Q: What surface does this binder cover?

A: The target is an aspartate kinase from a candidate-phyla bacterium. The binder, a 68-residue miniprotein, lies along an exposed strand edge, with its helix against a target helix and its sheet reaching toward an acidic patch. All structures and effects here come from computer prediction, with no experimental confirmation.

Q: I have the target sequence as: MKIRLRNKISRVVLKGVKDRPGIAAKIFTTLGEHGFGIENISETGLSRGRADISFTILDRDLEEVVSLLKTRIASYGAEEVKVDRDVVEIMIRGKDANRPGMAGKVFAILGGLGINIEMITTALNTLTMVIQRNRADEALKALNRRFGDSS

And the starting binder, our current lead, as: SNRIAVLPVPAGGKRFFLTIYSDGTVEKWVRADGRLRRIAREKYEGLTPEELERIVNEFYELVEKLAQ

Predicted structure:
Amino acid sequence: MKIRLRNKISRVVLKGVKDRPGIAAKIFTTLGEHGFGIENISETGLSRGRADISFTILDRDLEEVVSLLKTRIASYGAEEVKVDRDVVEIMIRGKDANRPGMAGKVFAILGGLGINIEMITTALNTLTMVIQRNRADEALKALNRRFGDSS
Amino acid sequence: SNRIAVLPVPAGGKRFFLTIYSDGTVEKWVRADGRLRRIAREKYEGLTPEELERIVNEFYELVEKLAQ
Repeated sequence: MKIRLRNKISRVVLKGVKDRPGIAAKIFTTLGEHGFGIENISETGLSRGRADISFTILDRDLEEVVSLLKTRIASYGAEEVKVDRDVVEIMIRGKDANRPGMAGKVFAILGGLGINIEMITTALNTLTMVIQRNRADEALKALNRRFGDSS
Repeated sequence: SNRIAVLPVPAGGKRFFLTIYSDGTVEKWVRADGRLRRIAREKYEGLTPEELERIVNEFYELVEKLAQ
């Protein structure tokens, strides 16, 4: 499998969104209608009917996205907008990269190293993860050792 | 916070989420019909690499079952 690293992205988290019918769709539809290419979408359920909604965005779009979200924070019932610029994306691409067994192996490898997986997503023949920048080289080396093509 | 991983899995017009916390708490959630609902919450005394792999694989099995 081929493994690639992408820089110049940021993780954005809309914290503590009060859950109600259609809220996640409304947020992502609004971002999409403004032409922002959001990726690696995930949610974390919280207590009292709240959730964190997170994604990655290109660094060049970050200011506009954050401004848009902050303008709407009250209408979303959200508590705050958090930004993490110190992340990288690692993408594993190849046949079966998106199969369930693959994600399990990635969790095992990175968990064994004590590396947090900030976000992980799958698409056709891809598995993408978002890792803290200061652990990215360690993660990339371990993943290449297990899944990389022969050099 | 103490969240160390989240895995979203879209299936059957729904979105499923596995969330793993540093204290060994593991939660499974589904967003269906616009509502977010917790479907499981378990606490592990320690998450070994083998347990993490098993938890993820079982999550996909559960998703496949619930998405049909």

Is it true that P8S would leave binding unaffected?

A: No, predicted binding rises, and this becomes the current lead. Binder Pro8, in the first strand, only grazes the target. Ser8 makes a backbone hydrogen bond with target Ile120, bonds to the Ile41 backbone and packs against Ser42. Serine supplies a backbone NH and a hydroxyl, both missing from proline, which probably explains the gain.

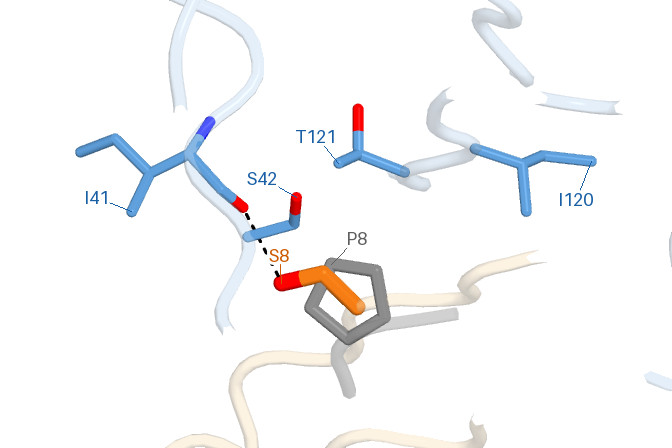
P8S beside target Ile41, Ser42, Ile120 and Thr121, with the old side chain gray, the new one orange and target residues blue. In every panel, a dashed line is a polar contact in that particular model; the description keeps to bonds found in a majority of the models.

Q: Any binding penalty from P49R?

A: Yes, a large predicted penalty. Pro49, in the binder's helix, rests on target Ala108. With arginine, the model cannot place the binder reliably, so there are no new contacts to interpret. A long, charged side chain may fit poorly on this small nonpolar spot.

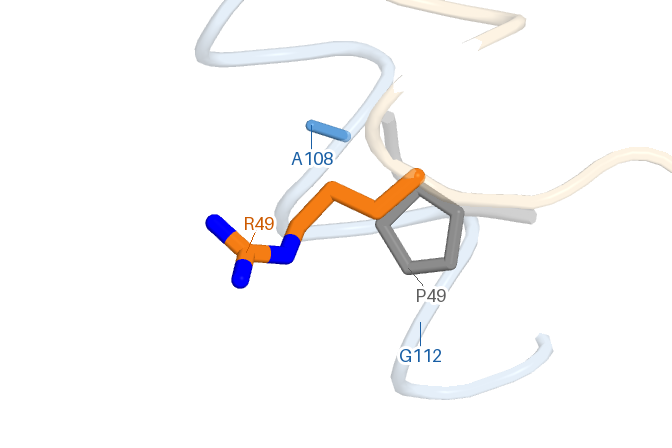
P49R laid onto the earlier design's pose, near target Ala108 and Gly112.

Q: Should I expect Y60M+E61A to boost binding?

A: Yes, a boost is predicted, and the current lead takes both swaps. In the binder's helix, Tyr60 packs on target Pro100 and Ala103, while Met60 keeps only Pro100. Position 61 makes no stable contact either way. The contacts don't explain the gain, and neither swap can be credited alone.

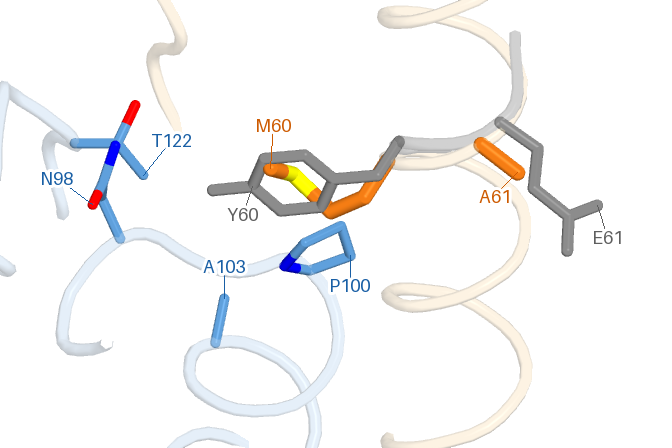
Y60M+E61A with target Asn98, Pro100, Ala103 and Thr122.

Q: Is this binder improved by V6Y+L52Q?

A: It appears not; predicted binding worsens sharply. Tyr6 keeps the binder strand's backbone bonds to target Ile117 and Ile120 and adds contacts with Ser42, Glu43 and Met119. Helix position 52 skims target Phe107 and Gly111 before and after. However, binder Arg3 loses its salt bridge to target Asp52. The bulky ring may disturb the fit, though this round cannot separate the swaps.

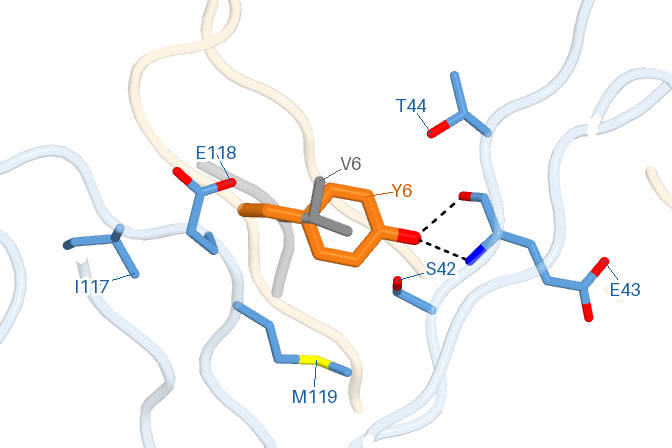
V6Y with target Ser42, Glu43, Thr44 and Ile117 through Met119.

Q: Suppose someone swaps in R35E+L36I. Is that an upgrade?

A: No, a predicted downgrade. In the binder's fourth strand, Arg35 packs on target Pro21, whereas Glu35 merely brushes Asp19. Ile36 keeps the backbone bond to target Asp19 and adds packing on Asp19, Glu43 and Ala51. Trading positive for negative charge near an acidic patch could be the cost, but either swap may be responsible.

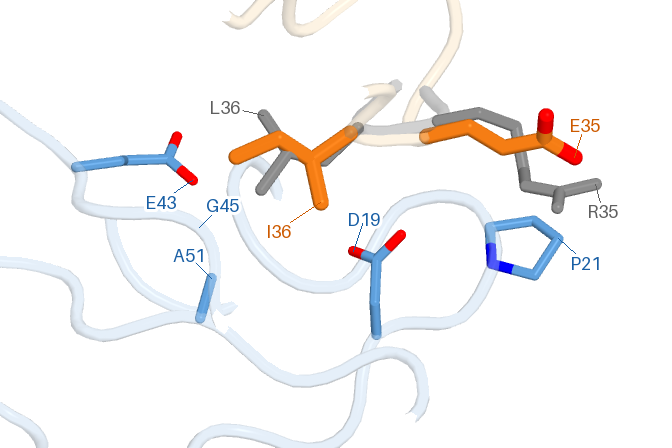
R35E+L36I near target Asp19, Pro21, Glu43 and Ala51.

Q: Is it true that E53K would leave binding unchanged?

A: No, predicted binding drops. Glu53 in the binder's helix lies against target Gly104 and Lys105, and Lys53 retains only Gly104. A lysine is plausibly less welcome beside another lysine. Binder Arg3 also switches its salt bridge from target Asp52 to Glu118.

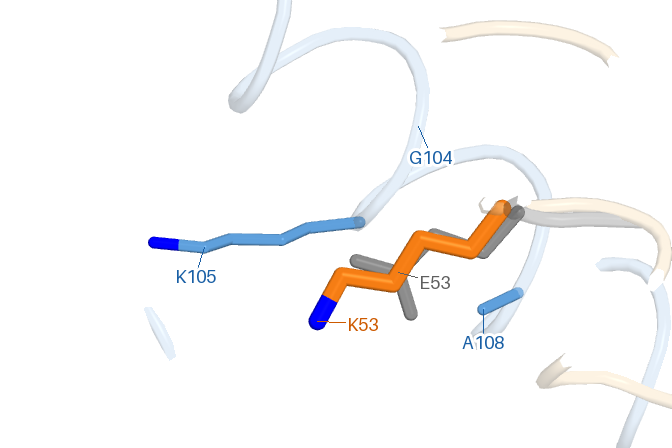
E53K facing target Gly104, Lys105 and Ala108.

Q: Does V9T carry a binding penalty?

A: None is predicted, and no bonus either. Val9, in the binder's first strand, has only glancing contact with target Thr122, while Thr9 hydrogen-bonds to it. The new bond may simply replace one with water. The current lead keeps valine.

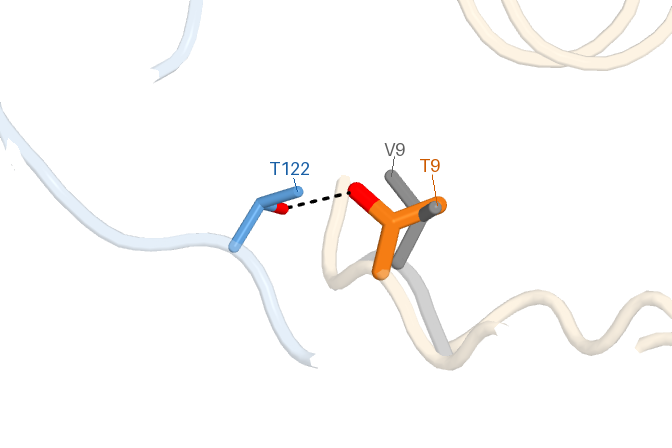
V9T next to target Thr122.

Q: Should I expect a boost from L36E?

A: No, expect a steep decline. Binder Leu36 makes a backbone hydrogen bond to target Asp19. Glu36 loses it and sits against target Glu43, where the two negative charges probably repel. Binder Arg3 again trades target Asp52 for Glu118.

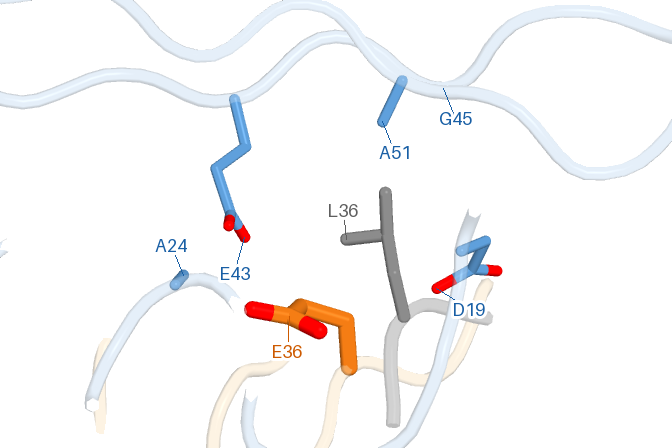
L36E among target Asp19, Ala24, Glu43 and Ala51.

Q: Does R31L+M60L improve the binder?

A: It appears not; modelled binding is far weaker. Arg31, in the binder's third strand, forms salt bridges with target Asp19 and Glu43 and packs on Ala24. Leu31 hardly reaches Glu43. Binder Leu60 packs on target Pro100 just as methionine does. The lost bridges are the likelier cause, although both swaps arrive together.

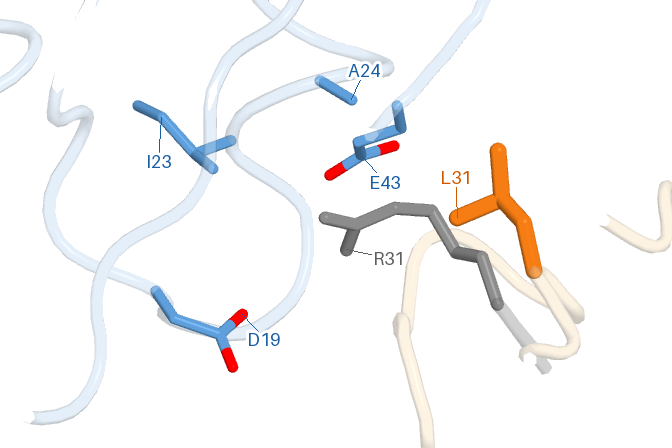
R31L with target Asp19, Ile23, Ala24 and Glu43.

Q: Suppose someone swaps in S8P. Would that be an upgrade?

A: No, a major downgrade in the prediction. Restored binder Pro8 packs on target Ser42, Met119 and Thr121, but serine's hydrogen bonds to the Ile41, Ile120 and Thr122 backbones all disappear. This agrees with the first round: packing seems a poor substitute for hydrogen bonding here.

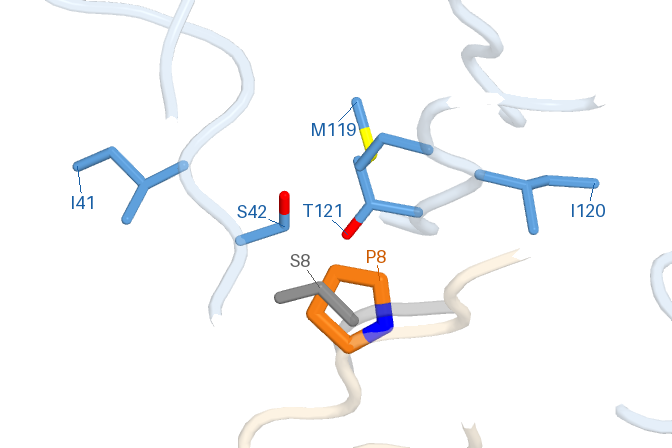
S8P with target Ile41, Ser42 and Met119 through Thr121.

Q: Is it true that R31I would make no difference to binding?

A: No, predicted binding falls heavily. Binder Ile31 still packs on target Glu43, but cannot form arginine's salt bridges to it and Asp19. With position 31 changed alone, the case is stronger that this acidic pair needs a positive partner.

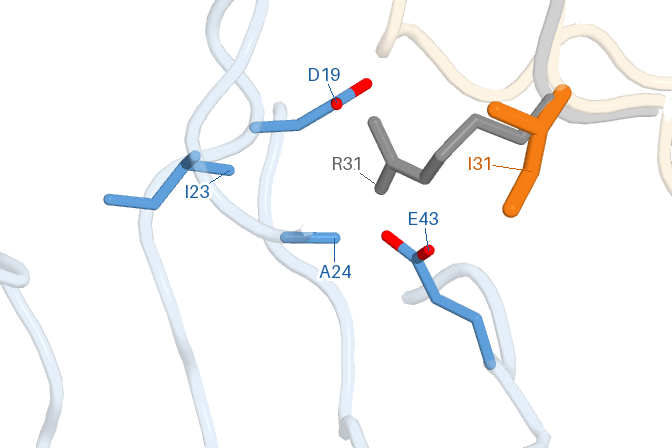
R31I with target Asp19, Ile23, Ala24 and Glu43.

Q: Any penalty from A5W?

A: Yes, a penalty is predicted. Ala5, in the binder's first strand, packs on target Phe107. Trp5 also reaches Asn116 and Ile117, but neighboring binder Val6 loses its backbone bond to target Ile117. The large ring may pry the paired strands apart.

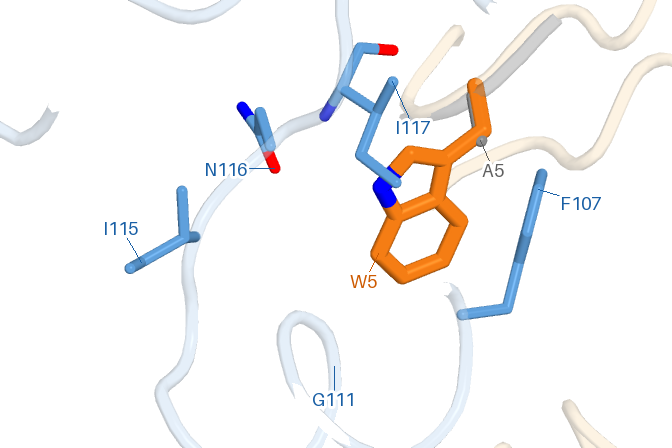
A5W near target Phe107, Gly111, Asn116 and Ile117.

Q: Should I expect K65E to strengthen binding?

A: No, expect essentially no change. Neither lysine nor glutamate at this position in the binder's helix makes lasting contact with the target, which is presumably why the charge reversal matters so little. The current lead keeps Lys65.

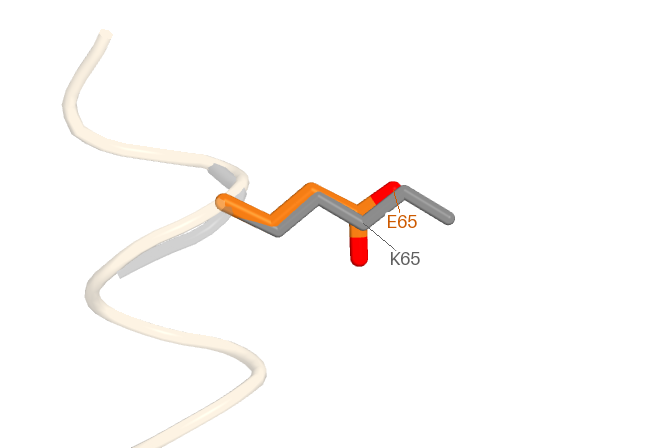
K65E, with no target residue close enough to be drawn.

Q: Is the binder improved by V6Y alone?

A: It appears not; predicted binding is much worse. Binder Tyr6 keeps valine's backbone bonds to target Ile117 and Ile120, this time packing on Glu118, while binder Ser8 loses contact with target Ser42. Tyrosine is therefore enough for a large loss without L52Q. Its bulk may be awkward here, though the contacts show no clear cause.

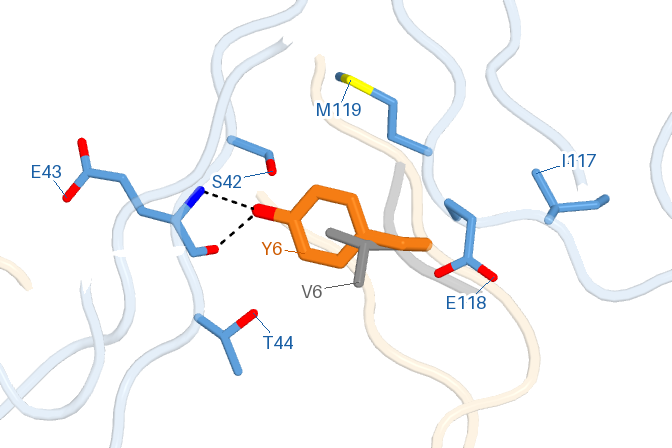
V6Y alone, with target Ser42, Glu43, Glu118 and Met119.

Q: Suppose someone swaps in L7M. Is that an upgrade for binding?

A: Yes, a predicted upgrade, and it joins the current lead. Leu7, in the binder's first strand, packs on target Phe107 and Ile120. Met7 keeps both and reaches Ala103, so its longer, flexible chain probably fills this hydrophobic patch better. Binder Thr19 also gains a hydrogen bond to target Thr44, and binder Leu52 settles against target Phe107.

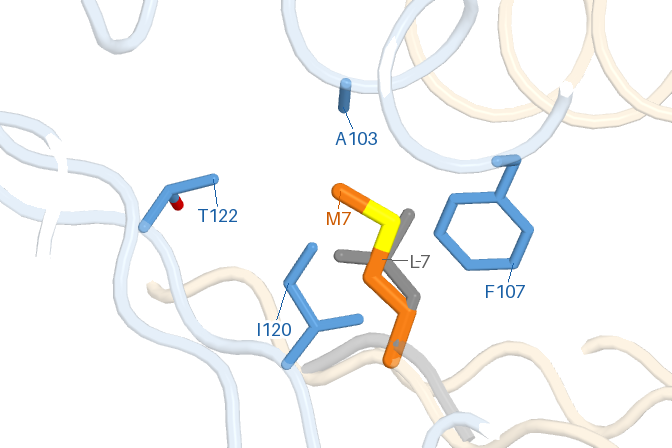
L7M with target Ala103, Phe107, Ile120 and Thr122.

Q: Is it true that V9L would leave binding unaffected?

A: Yes, essentially unaffected in the prediction. Binder Leu9 packs on target Thr122, which valine only grazes. Meanwhile binder Ser8 loses its backbone bond to that residue and gains one to Thr121, and binder Met7 loses target Ala103. Gains and losses may cancel, and Val9 stays.

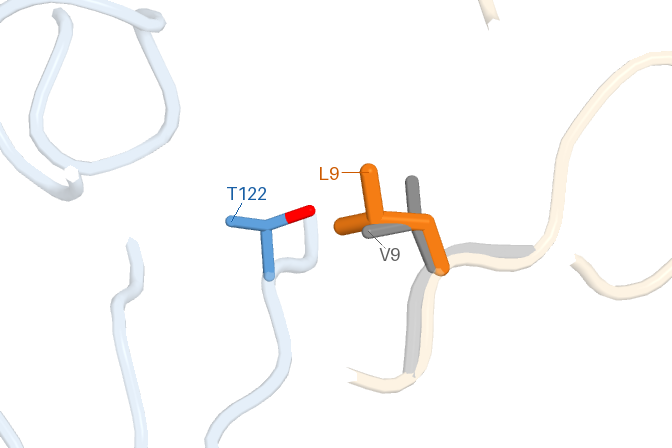
V9L beside target Thr122.

Q: Any binding cost from I4L?

A: None is predicted, and no benefit either. Leu4 gives up isoleucine's packing on target Asn116 but preserves the binder strand's backbone bond with target Ile117. The backbone seems to matter more than the side chain's shape here. Ile4 stays.

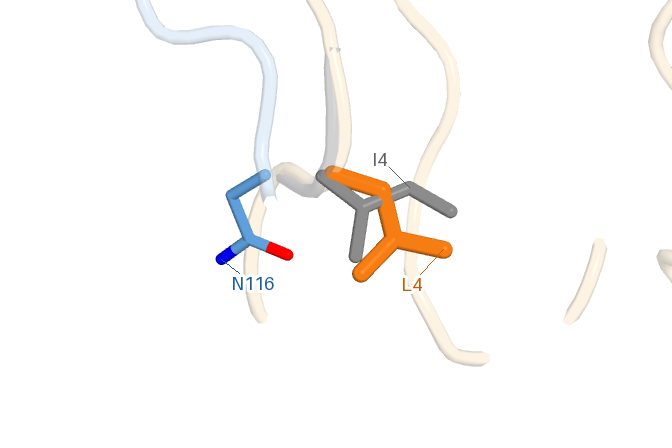
I4L beside target Asn116.

Q: Should I expect R35Q+N57F to boost binding?

A: No, expect little change, so neither swap is kept. Binder Gln35 loosens arginine's contact with target Pro21. In the binder's helix, Asn57 skims target Gly101 and Gly104, whereas Phe57 packs on Pro100. Both swaps could be neutral, or they could offset each other.

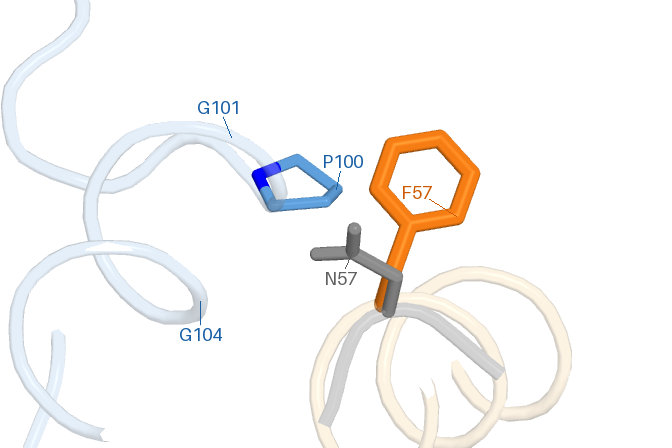
N57F near target Pro100, Gly101 and Gly104.

Q: Is this binder improved by V9S?

A: It appears not; predicted binding worsens, and Val9 stays. Binder Ser9, like valine, makes only faint contact with target Thr122, so the contacts don't explain the loss. Since threonine and leucine are tolerated, serine may be too small or less supportive of the strand.

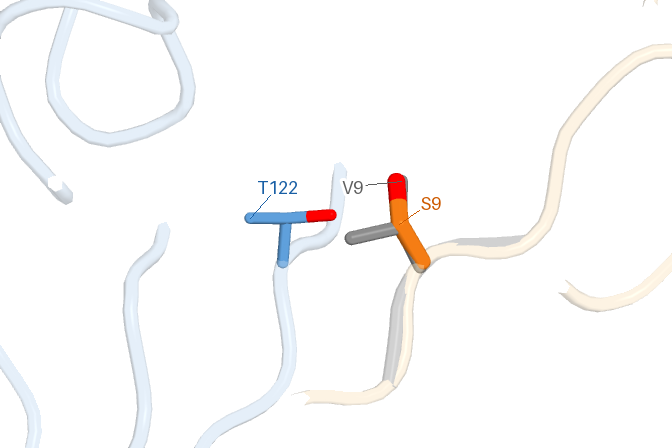
V9S beside target Thr122.

Q: Which design comes out best overall?

A: The one carrying L7M+P8S+Y60M+E61A. It is predicted to bind far better than the start, with a confidently modelled interface.

Its sequence is: SNRIAVMSVPAGGKRFFLTIYSDGTVEKWVRADGRLRRIAREKYEGLTPEELERIVNEFMALVEKLAQ

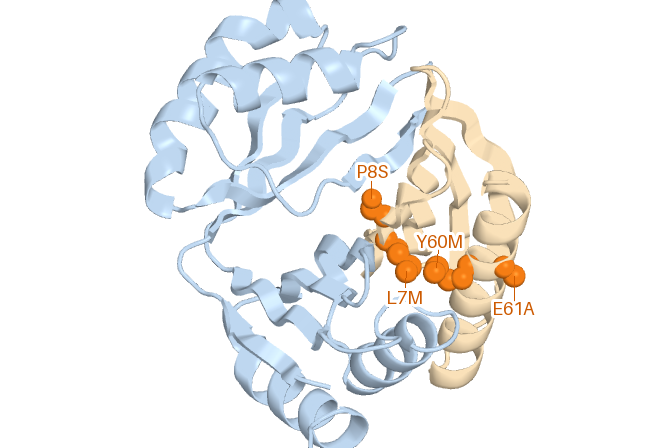
The whole final complex, with the target pale blue, the binder pale orange and side chains that differ from the start as orange spheres.

Q: What does this target want from a binder?

A: The predictions favor a first strand that pairs through its backbone with target Ile117, Ile120 and Thr122. Along that binder strand, they favor modest side chains at Ala5 and Val6, a flexible hydrophobic Met7 against target Ala103, Phe107 and Ile120, and a hydrogen-bonding Ser8. Binder position 9 accepts valine, threonine or leucine.

At the acidic patch, they favor a positive binder Arg31 bridging target Asp19 and Glu43, with an uncharged residue at binder position 36. On the binder's helix, they favor compact Pro49 against target Ala108 and Glu53 near target Lys105, with Met60 and Ala61 supported only as a pair.

They argue against bulky aromatics at binder positions 5 and 6, proline at 8, serine at 9, nonpolar replacements at 31, glutamate at 36, arginine at 49 and lysine at 53. Extra packing repeatedly fails to improve predicted binding when it comes at the expense of backbone hydrogen bonds or salt bridges.